# A minibinder on the surface of a bacterial DUF469 protein

The binder covered a surface of a bacterial DUF469 domain-containing protein built around a glycine-rich strand. Beside this strand lay a second strand, a helix bearing acidic and hydrophobic side chains, and loops carrying tryptophans.

Target sequence: MKKRLRKKLRLGEFREYGFEIAFATDPRVSAATRNSVLDEFIEMIESRNLQFGGGGLREYSGFVAGPWRGSATDEDRQAVLQWLHAQAEIVAAKAGPMRDAWHG

Starting minibinder, 93 residues: EYIQTLPDGSKVIFKFLPDENKMIMELDNRKVEIEVDENGKRTTYYYKNGKLIQLTDPLKDTPKLKIEQLPSGSISITTPEGERFALAFPPPQ

Folding the sequences together gives this model.
Amino acid sequence: MKKRLRKKLRLGEFREYGFEIAFATDPRVSAATRNSVLDEFIEMIESRNLQFGGGGLREYSGFVAGPWRGSATDEDRQAVLQWLHAQAEIVAAKAGPMRDAWHG
Amino acid sequence: EYIQTLPDGSKVIFKFLPDENKMIMELDNRKVEIEVDENGKRTTYYYKNGKLIQLTDPLKDTPKLKIEQLPSGSISITTPEGERFALAFPPPQ
Repeated sequence: MKKRLRKKLRLGEFREYGFEIAFATDPRVSAATRNSVLDEFIEMIESRNLQFGGGGLREYSGFVAGPWRGSATDEDRQAVLQWLHAQAEIVAAKAGPMRDAWHG
Repeated sequence: EYIQTLPDGSKVIFKFLPDENKMIMELDNRKVEIEVDENGKRTTYYYKNGKLIQLTDPLKDTPKLKIEQLPSGSISITTPEGERFALAFPPPQ
């Protein structure tokens, strides 16, 4: 473990819970529409004070992490998934279990 | 860290470094690094083959990658193949 990032006190102080997400856009939508959907997804993630890293072409995947000093919650996971299911352009969506963002 | 494997077998790696207030994306020989200071100001560093490239004008580097700042302030990267990757990194509360 790098000295600067080592587990402090071994009490899980560096644990930061998040979840994987994956979603697919309707193959019939244009590239401009796919890009707008991703923009709106990012805006939604940020409105919940969450972090995200990910991407794709038509099938997208990534990881949702909590705010700067915290964890994502199962409530966040459910809300993100609900948002994805509500978008007409998205034909499939799933979220993974809550897991430690630091220990992949 | 989160790893996404692309169809051609290459990998995109995302690193969440809250102790450093930093987020990193690595793709092939390229790295994007975002730091946020105490005031919420974001600074983006762009590397190719481990060498820091001019980041003050990302459009000058765009023949291969299109780098955009979204209206919210987050970063989006589009490859020549049309793949799009985004880094959502809201400022501290």

At the start, binder residues R84, A86 and A88 paired backbone to backbone with target G56, G54 and F52. Each variant was made from the best design so far, and its mutations were carried forward only if it did better. Every structure and every effect on binding described here was computed, not measured.

## 1. A86V

Binder A86, in the pairing strand, rested against I42 of the target helix and made a backbone hydrogen bond with target G54. A86V left the predicted hold on the target tighter than that of the starting design, and the mutation was kept.

Valine preserved both contacts, although binder L70 drew away from target I42. Its branched side chain suits a strand and probably filled the space beside the helix better than alanine.

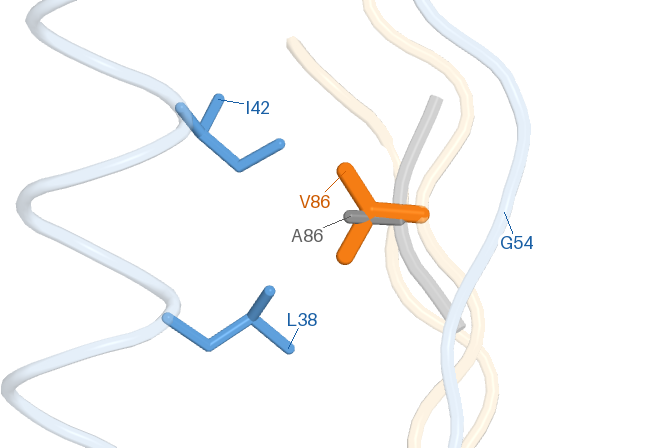
A86V near target L38, I42 and G54, with the old side chain gray, the new one orange and target residues blue. The close-ups each come from a single predicted structure, whose polar contacts are dashed; only those that persist from model to model count as bonds in the text.

## 2. Y2S/F16M

Binder Y2, in the first strand, lay against target E20, S61, G62 and F63, hydrogen bonding to S61 and the G62 backbone. Binder F16, in the second strand, touched target F63, A65 and W102. The modelled interface of Y2S/F16M was far worse than that of the best design so far.

Neither new residue held a stable contact, and the binder shifted. The two rings probably helped seat it, though their contributions could not be separated.

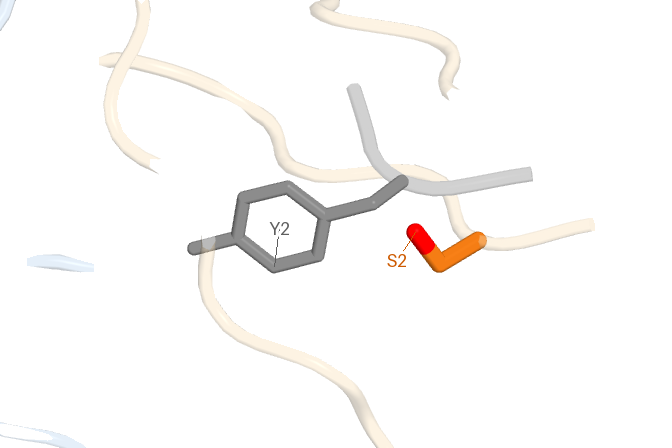
Y2S, with the old binder laid onto the new pose and no target residue near enough to draw.

## 3. K48E/L70K

Binder K48, in the fifth strand, had no lasting contact with the target, while L70, in the seventh, grazed target D39. Predicted affinity following K48E/L70K turned out lower.

K70 formed a salt bridge with target D39, E48 stayed off the interface, and binder Q4 lost its hydrogen bond to target S61. A new ion pair need not bring a net gain, since both charges must shed water.

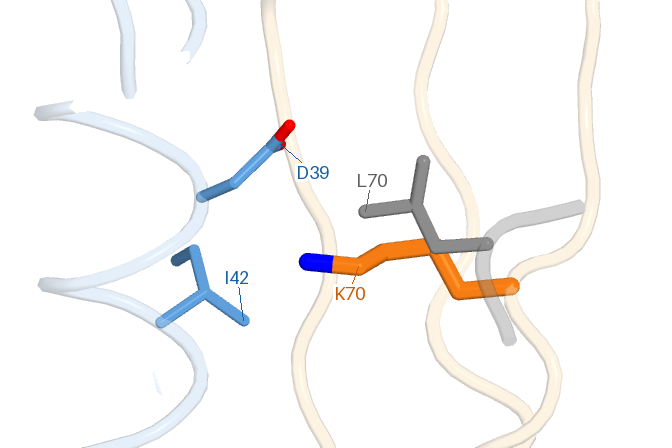
L70K beside target D39 and I42.

## 4. E20L/K22E

Binder E20 and K22 sat in the third strand, neither in steady contact with the target. In terms of predicted binding, E20L/K22E was a large step backward.

The new residues also stayed off the target, yet the binder shifted, and its Y2 and Q4 lost hydrogen bonds to target G62 and S61. The effect seemed indirect, perhaps arising from altered charge or strand geometry.

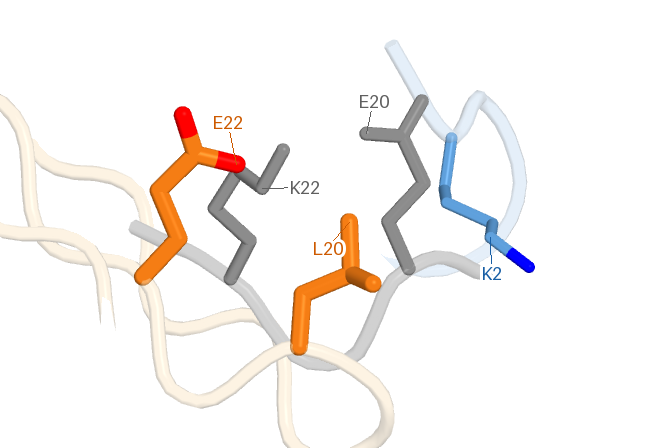
E20L/K22E with target K2, the old binder laid onto the new pose.

## 5. L17F/L87E

Binder L17, in the second strand, brushed target W102, and L87, in the pairing strand, brushed target F52. With L17F/L87E included, the binder was expected to fall far short of the best design so far.

F17 found no stable partner, and E87 still only skimmed target F52. These small contact changes did not explain the size of the loss.

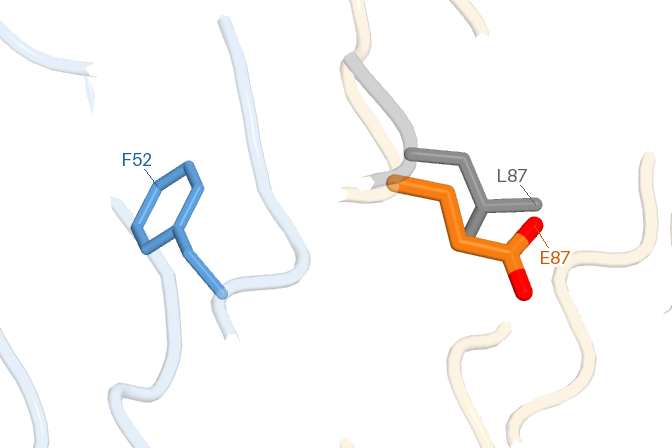
L87E beside target F52.

## 6. F14Q/K15Y

In the second strand, binder F14 covered target G53 and G54, while K15 lightly touched target W102. F14Q/K15Y left the predicted hold much looser.

Q14 scarcely reached target G53, Y15 made no lasting contact, and the binder shifted, with its Y2 losing target E20 and S61. Glycines expose flat backbone on which a ring can lie, so losing the phenylalanine was a plausible cause, though it was not tested alone.

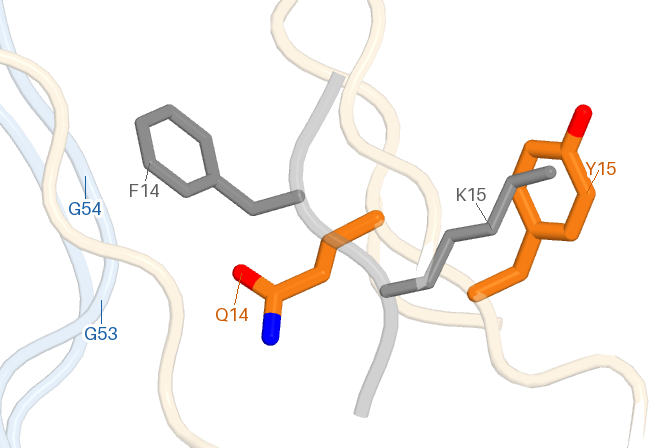
F14Q/K15Y with target G53 and G54.

## 7. L70K

Binder L70, in marginal contact with target D39, was now mutated by itself. The computed interface for L70K was far worse than that of the best design so far.

The salt bridge to target D39 formed again, and binder D19 gained one with target R10. These contacts did not account for the loss. Comparison with variant 3 suggested that K48E had softened it there.

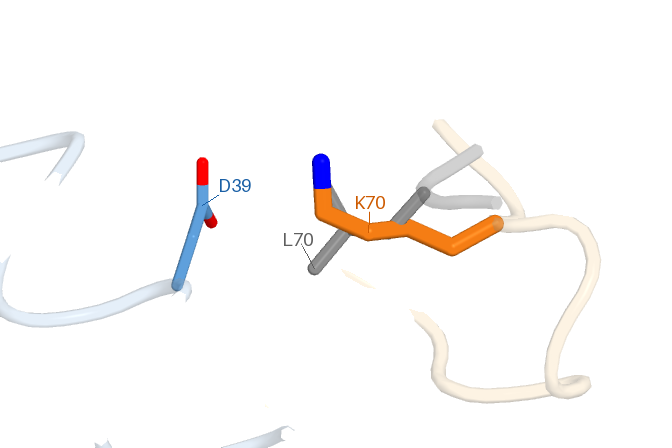
L70K beside target D39.

## 8. L70R/E83I

Binder L70 grazed target D39, and E83, in the pairing strand, lay against target G56. Predicted affinity after L70R/E83I came out lower.

R70 formed salt bridges with target D39, E43 and E46 and leaned on I42, while I83 stayed against target G56. Elsewhere, binder Q4 lost its bond to target S61, and R84 its packing against target N35. Matching the acidic helix apparently did not outweigh the costs of this pair.

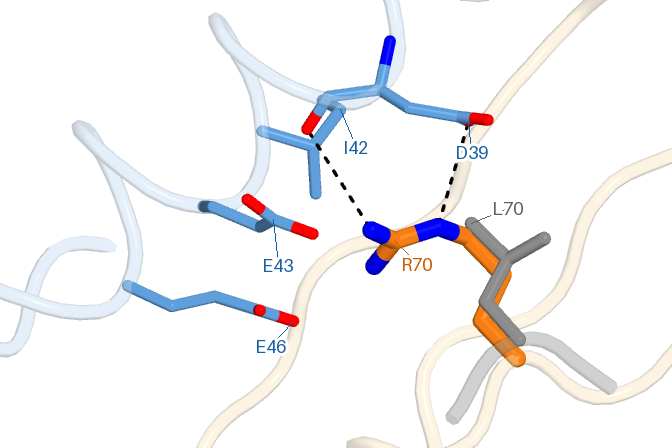
L70R among target D39, I42, E43 and E46.

## 9. R84K/L87F

Binder R84 paired with target G56 and reached across to the helix, touching N35 and L38, hydrogen bonding to the N35 backbone and forming a salt bridge with D39. Binder L87 skimmed target F52. For modelled binding, R84K/L87F was a major setback.

The binder adopted a different pose. K84 kept target D39 and G56 but exchanged N35 and L38 for Y60, and F87 gained nothing. Lysine probably could not reproduce the contacts of arginine's broad guanidinium group, though F87 may have contributed to the loss.

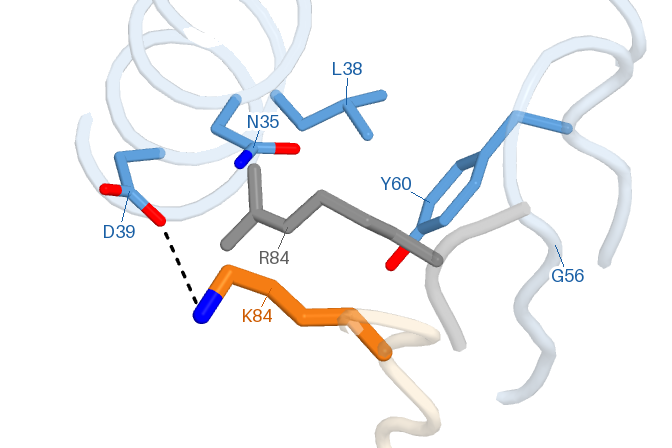
R84K with target N35, L38, D39, G56 and Y60.

## 10. F16R/E83V

Binder F16 sat against target F63, A65 and W102, and binder E83 against target G56. Carrying F16R/E83V, the binder was predicted to underperform the best design so far.

R16 gained a salt bridge with target E16 and a hydrogen bond to Q51 but lost F63, while V83 retained target G56. As in variant 2, this largely nonpolar patch seemed to prefer phenylalanine, although neither variant isolated the position.

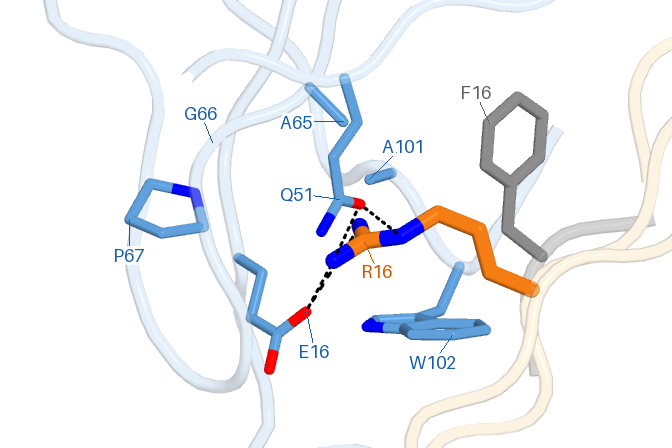
F16R with target residues including E16, Q51, A65 and W102.

## 11. E1R/F85L

Binder E1, at the amino terminus, brushed target A101 and W102. Binder F85, in the pairing strand, lay over target G55 and G56. E1R/F85L left the computed grip on the target far weaker.

R1 remained peripheral, L85 only grazed target G54 and G55, and binder R84 lost its hydrogen bond to target N35. Leucine likely covered the glycines less well than a flat ring, but R1 could have shared the blame.

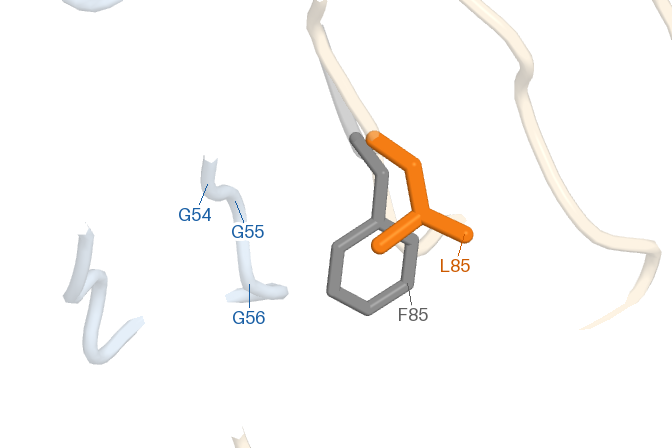
F85L over target G54, G55 and G56.

## 12. Q4H/N21S

Binder Q4, in the first strand, hydrogen bonded to target S61 and the G55 backbone. Binder N21, in the third, touched target W68. The predicted interface for Q4H/N21S was worse than that of the best design so far.

H4 kept only the bond to target S61, and S21 hardly reached target W68 and R69. Histidine may have been too rigid to bridge the two target strands, and serine too short to pack.

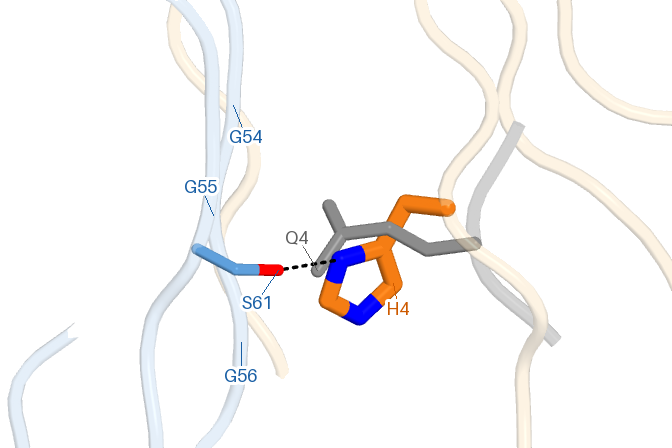
Q4H with target G54, G55, G56 and S61.

## 13. N21L/F89Q

Binder N21 touched target W68, and F89, in the loop after the pairing strand, rested on target Q51. In terms of predicted binding, N21L/F89Q was an improvement, and both mutations joined A86V.

L21 contacted both target Q51 and W68, while Q89 made only glancing contacts. Binder F16 gained target F52 and G53, and binder E1 gained a backbone hydrogen bond with target A101. Leucine plausibly suited the tryptophan's nonpolar face, but the credit belonged to the pair.

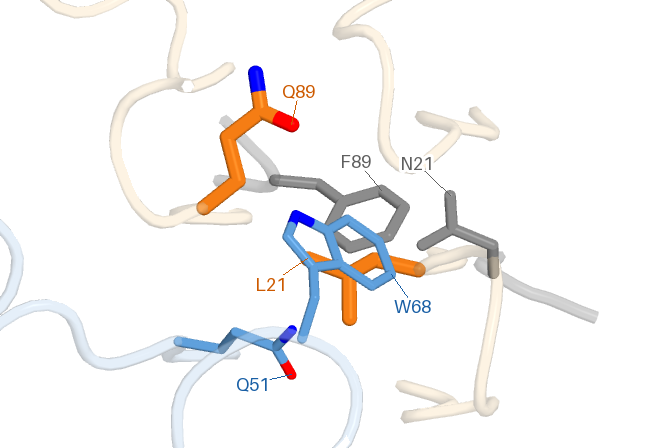
N21L/F89Q with target Q51 and W68, the old binder laid onto the new pose.

## 14. Q4L/L87A

Binder Q4 still bridged target G55 and S61, and L87 lightly touched target F52. Relative to the new best design so far, Q4L/L87A was a large step backward in predicted binding.

L4 lay against target G55, but its side chain could form no hydrogen bonds, and A87 remained marginal. Together with variant 12, this suggested that glutamine's polar reach mattered, although a cost from shrinking L87 was also possible.

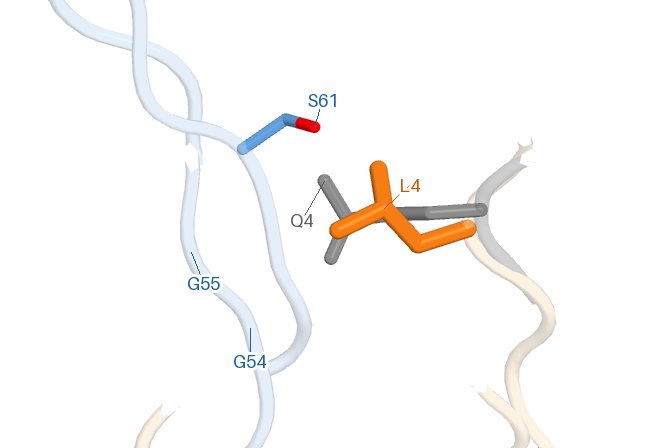
Q4L with target G54, G55 and S61.

## 15. E1N/P90H

Binder E1 now hydrogen bonded through its backbone to target R99 and A101. Binder P90, in the terminal loop, nestled against target N49, L50, Q51 and W68. With E1N/P90H, the binder was expected to trail the best design so far by a wide margin.

N1 kept both backbone bonds. H90 hydrogen bonded to target N49 but lost the other partners, suggesting that compact, rigid proline fitted this site better.

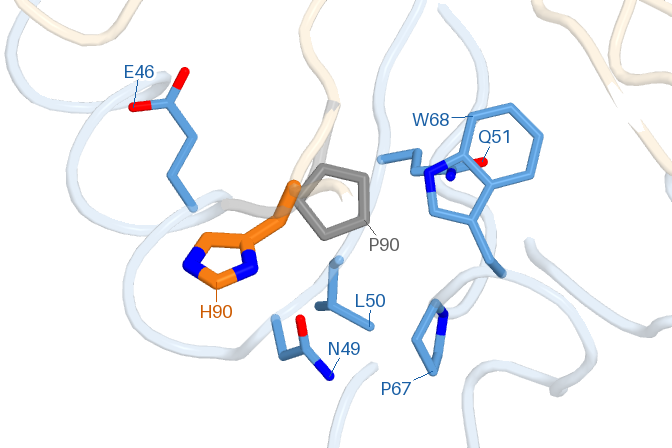
P90H with target residues including N49, L50, Q51 and W68.

## 16. E1D/A88L

Binder E1 bonded to target R99 and A101. Binder A88, in the pairing strand, touched target I42 and F52 and paired with the F52 backbone. E1D/A88L left the predicted hold far looser.

The binder could not be placed reliably, so no new contacts could be read. Leucine may have been too bulky for the space between target helix and strand, though E1D could not be excluded as a cause.

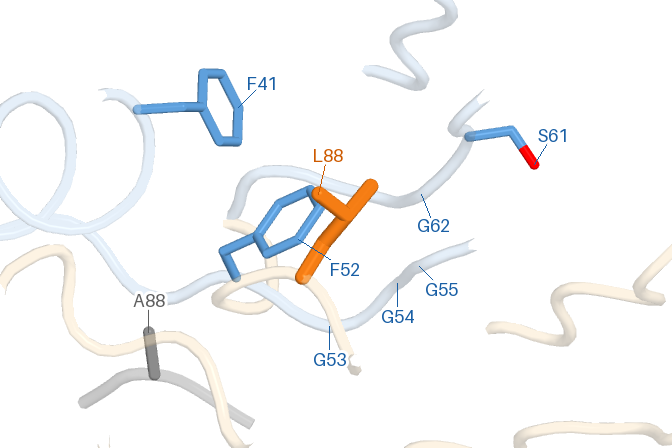
A88L laid onto the earlier design's pose, with target residues including F41, F52, G53 and G54.

## 17. E1T/P18Y

Binder E1 bonded to target R99 and A101, and P18, in the loop after the second strand, lay against target W102. The modelled interface for E1T/P18Y was far poorer than that of the best design so far.

Again, no trustworthy arrangement of the complex emerged. Replacing proline with a large tyrosine might have loosened or crowded the turn, but no contacts were available to test that idea.

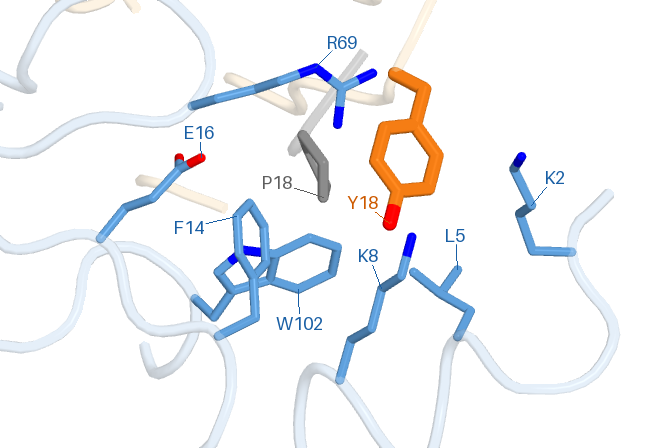
P18Y laid onto the earlier design's pose, with target residues including F14, E16, R69 and W102.

## 18. P58K/L70K

Binder P58 lay in a loop with no lasting target contact, and L70 now grazed target I42. Predicted affinity following P58K/L70K turned out higher, and both mutations were kept.

K58 stayed off the interface, K70 again formed a salt bridge with target D39, and binder S74 lost its hydrogen bond to target E46. The same bridge had accompanied losses in variants 3 and 7, so it could not explain the gain alone. P58K, the intervening N21L/F89Q, or both may have made the difference.

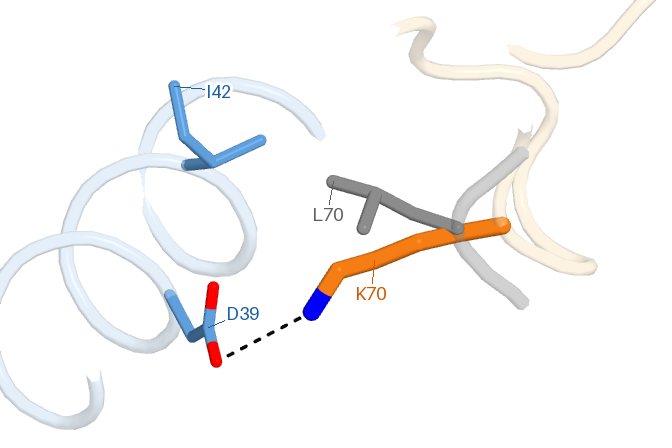
L70K beside target D39 and I42.

## The resulting design and what the target wanted

The best design overall was variant 18, which carried N21L/P58K/L70K/A86V/F89Q. It was predicted to bind far better than the starting design, with a confidently modelled interface.

Final sequence: EYIQTLPDGSKVIFKFLPDELKMIMELDNRKVEIEVDENGKRTTYYYKNGKLIQLTDKLKDTPKLKIEQKPSGSISITTPEGERFVLAQPPPQ

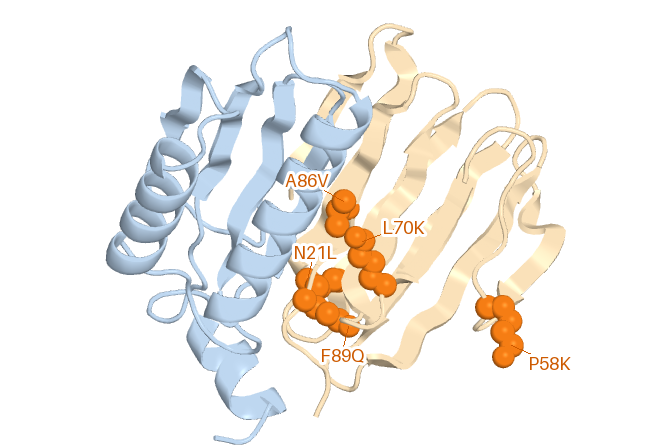
The whole final complex, with the target pale blue, the binder pale orange and side chains that differ from the start as orange spheres.

The predictions favored a binder strand paired with target G56, G54 and F52. Along it, they favored arginine at 84 reaching target N35, L38 and D39, valine at 86 against target I42, and a small alanine at 88. Aromatic rings at binder positions 2, 14, 16 and 85 covered the target's glycine-rich strands and F63, while glutamine at 4 supplied a hydrogen bond to the target G55 backbone. At the rim, the favored design had leucine at 21 against target Q51 and W68, together with glutamine at 89, and prolines at 18 and 90 beside the target's tryptophans. Apart from valine at 86, these preferences were inferred from paired mutations.

The predictions disfavored variants that removed those rings or prolines, replaced binder Q4, R84 or L87, enlarged A88, or changed binder E20 and K22 together despite their lack of direct contact. Positive charge at binder position 70, facing the acidic helix, was favored only in the final combination, so an added salt bridge was not by itself a reason to expect tighter binding.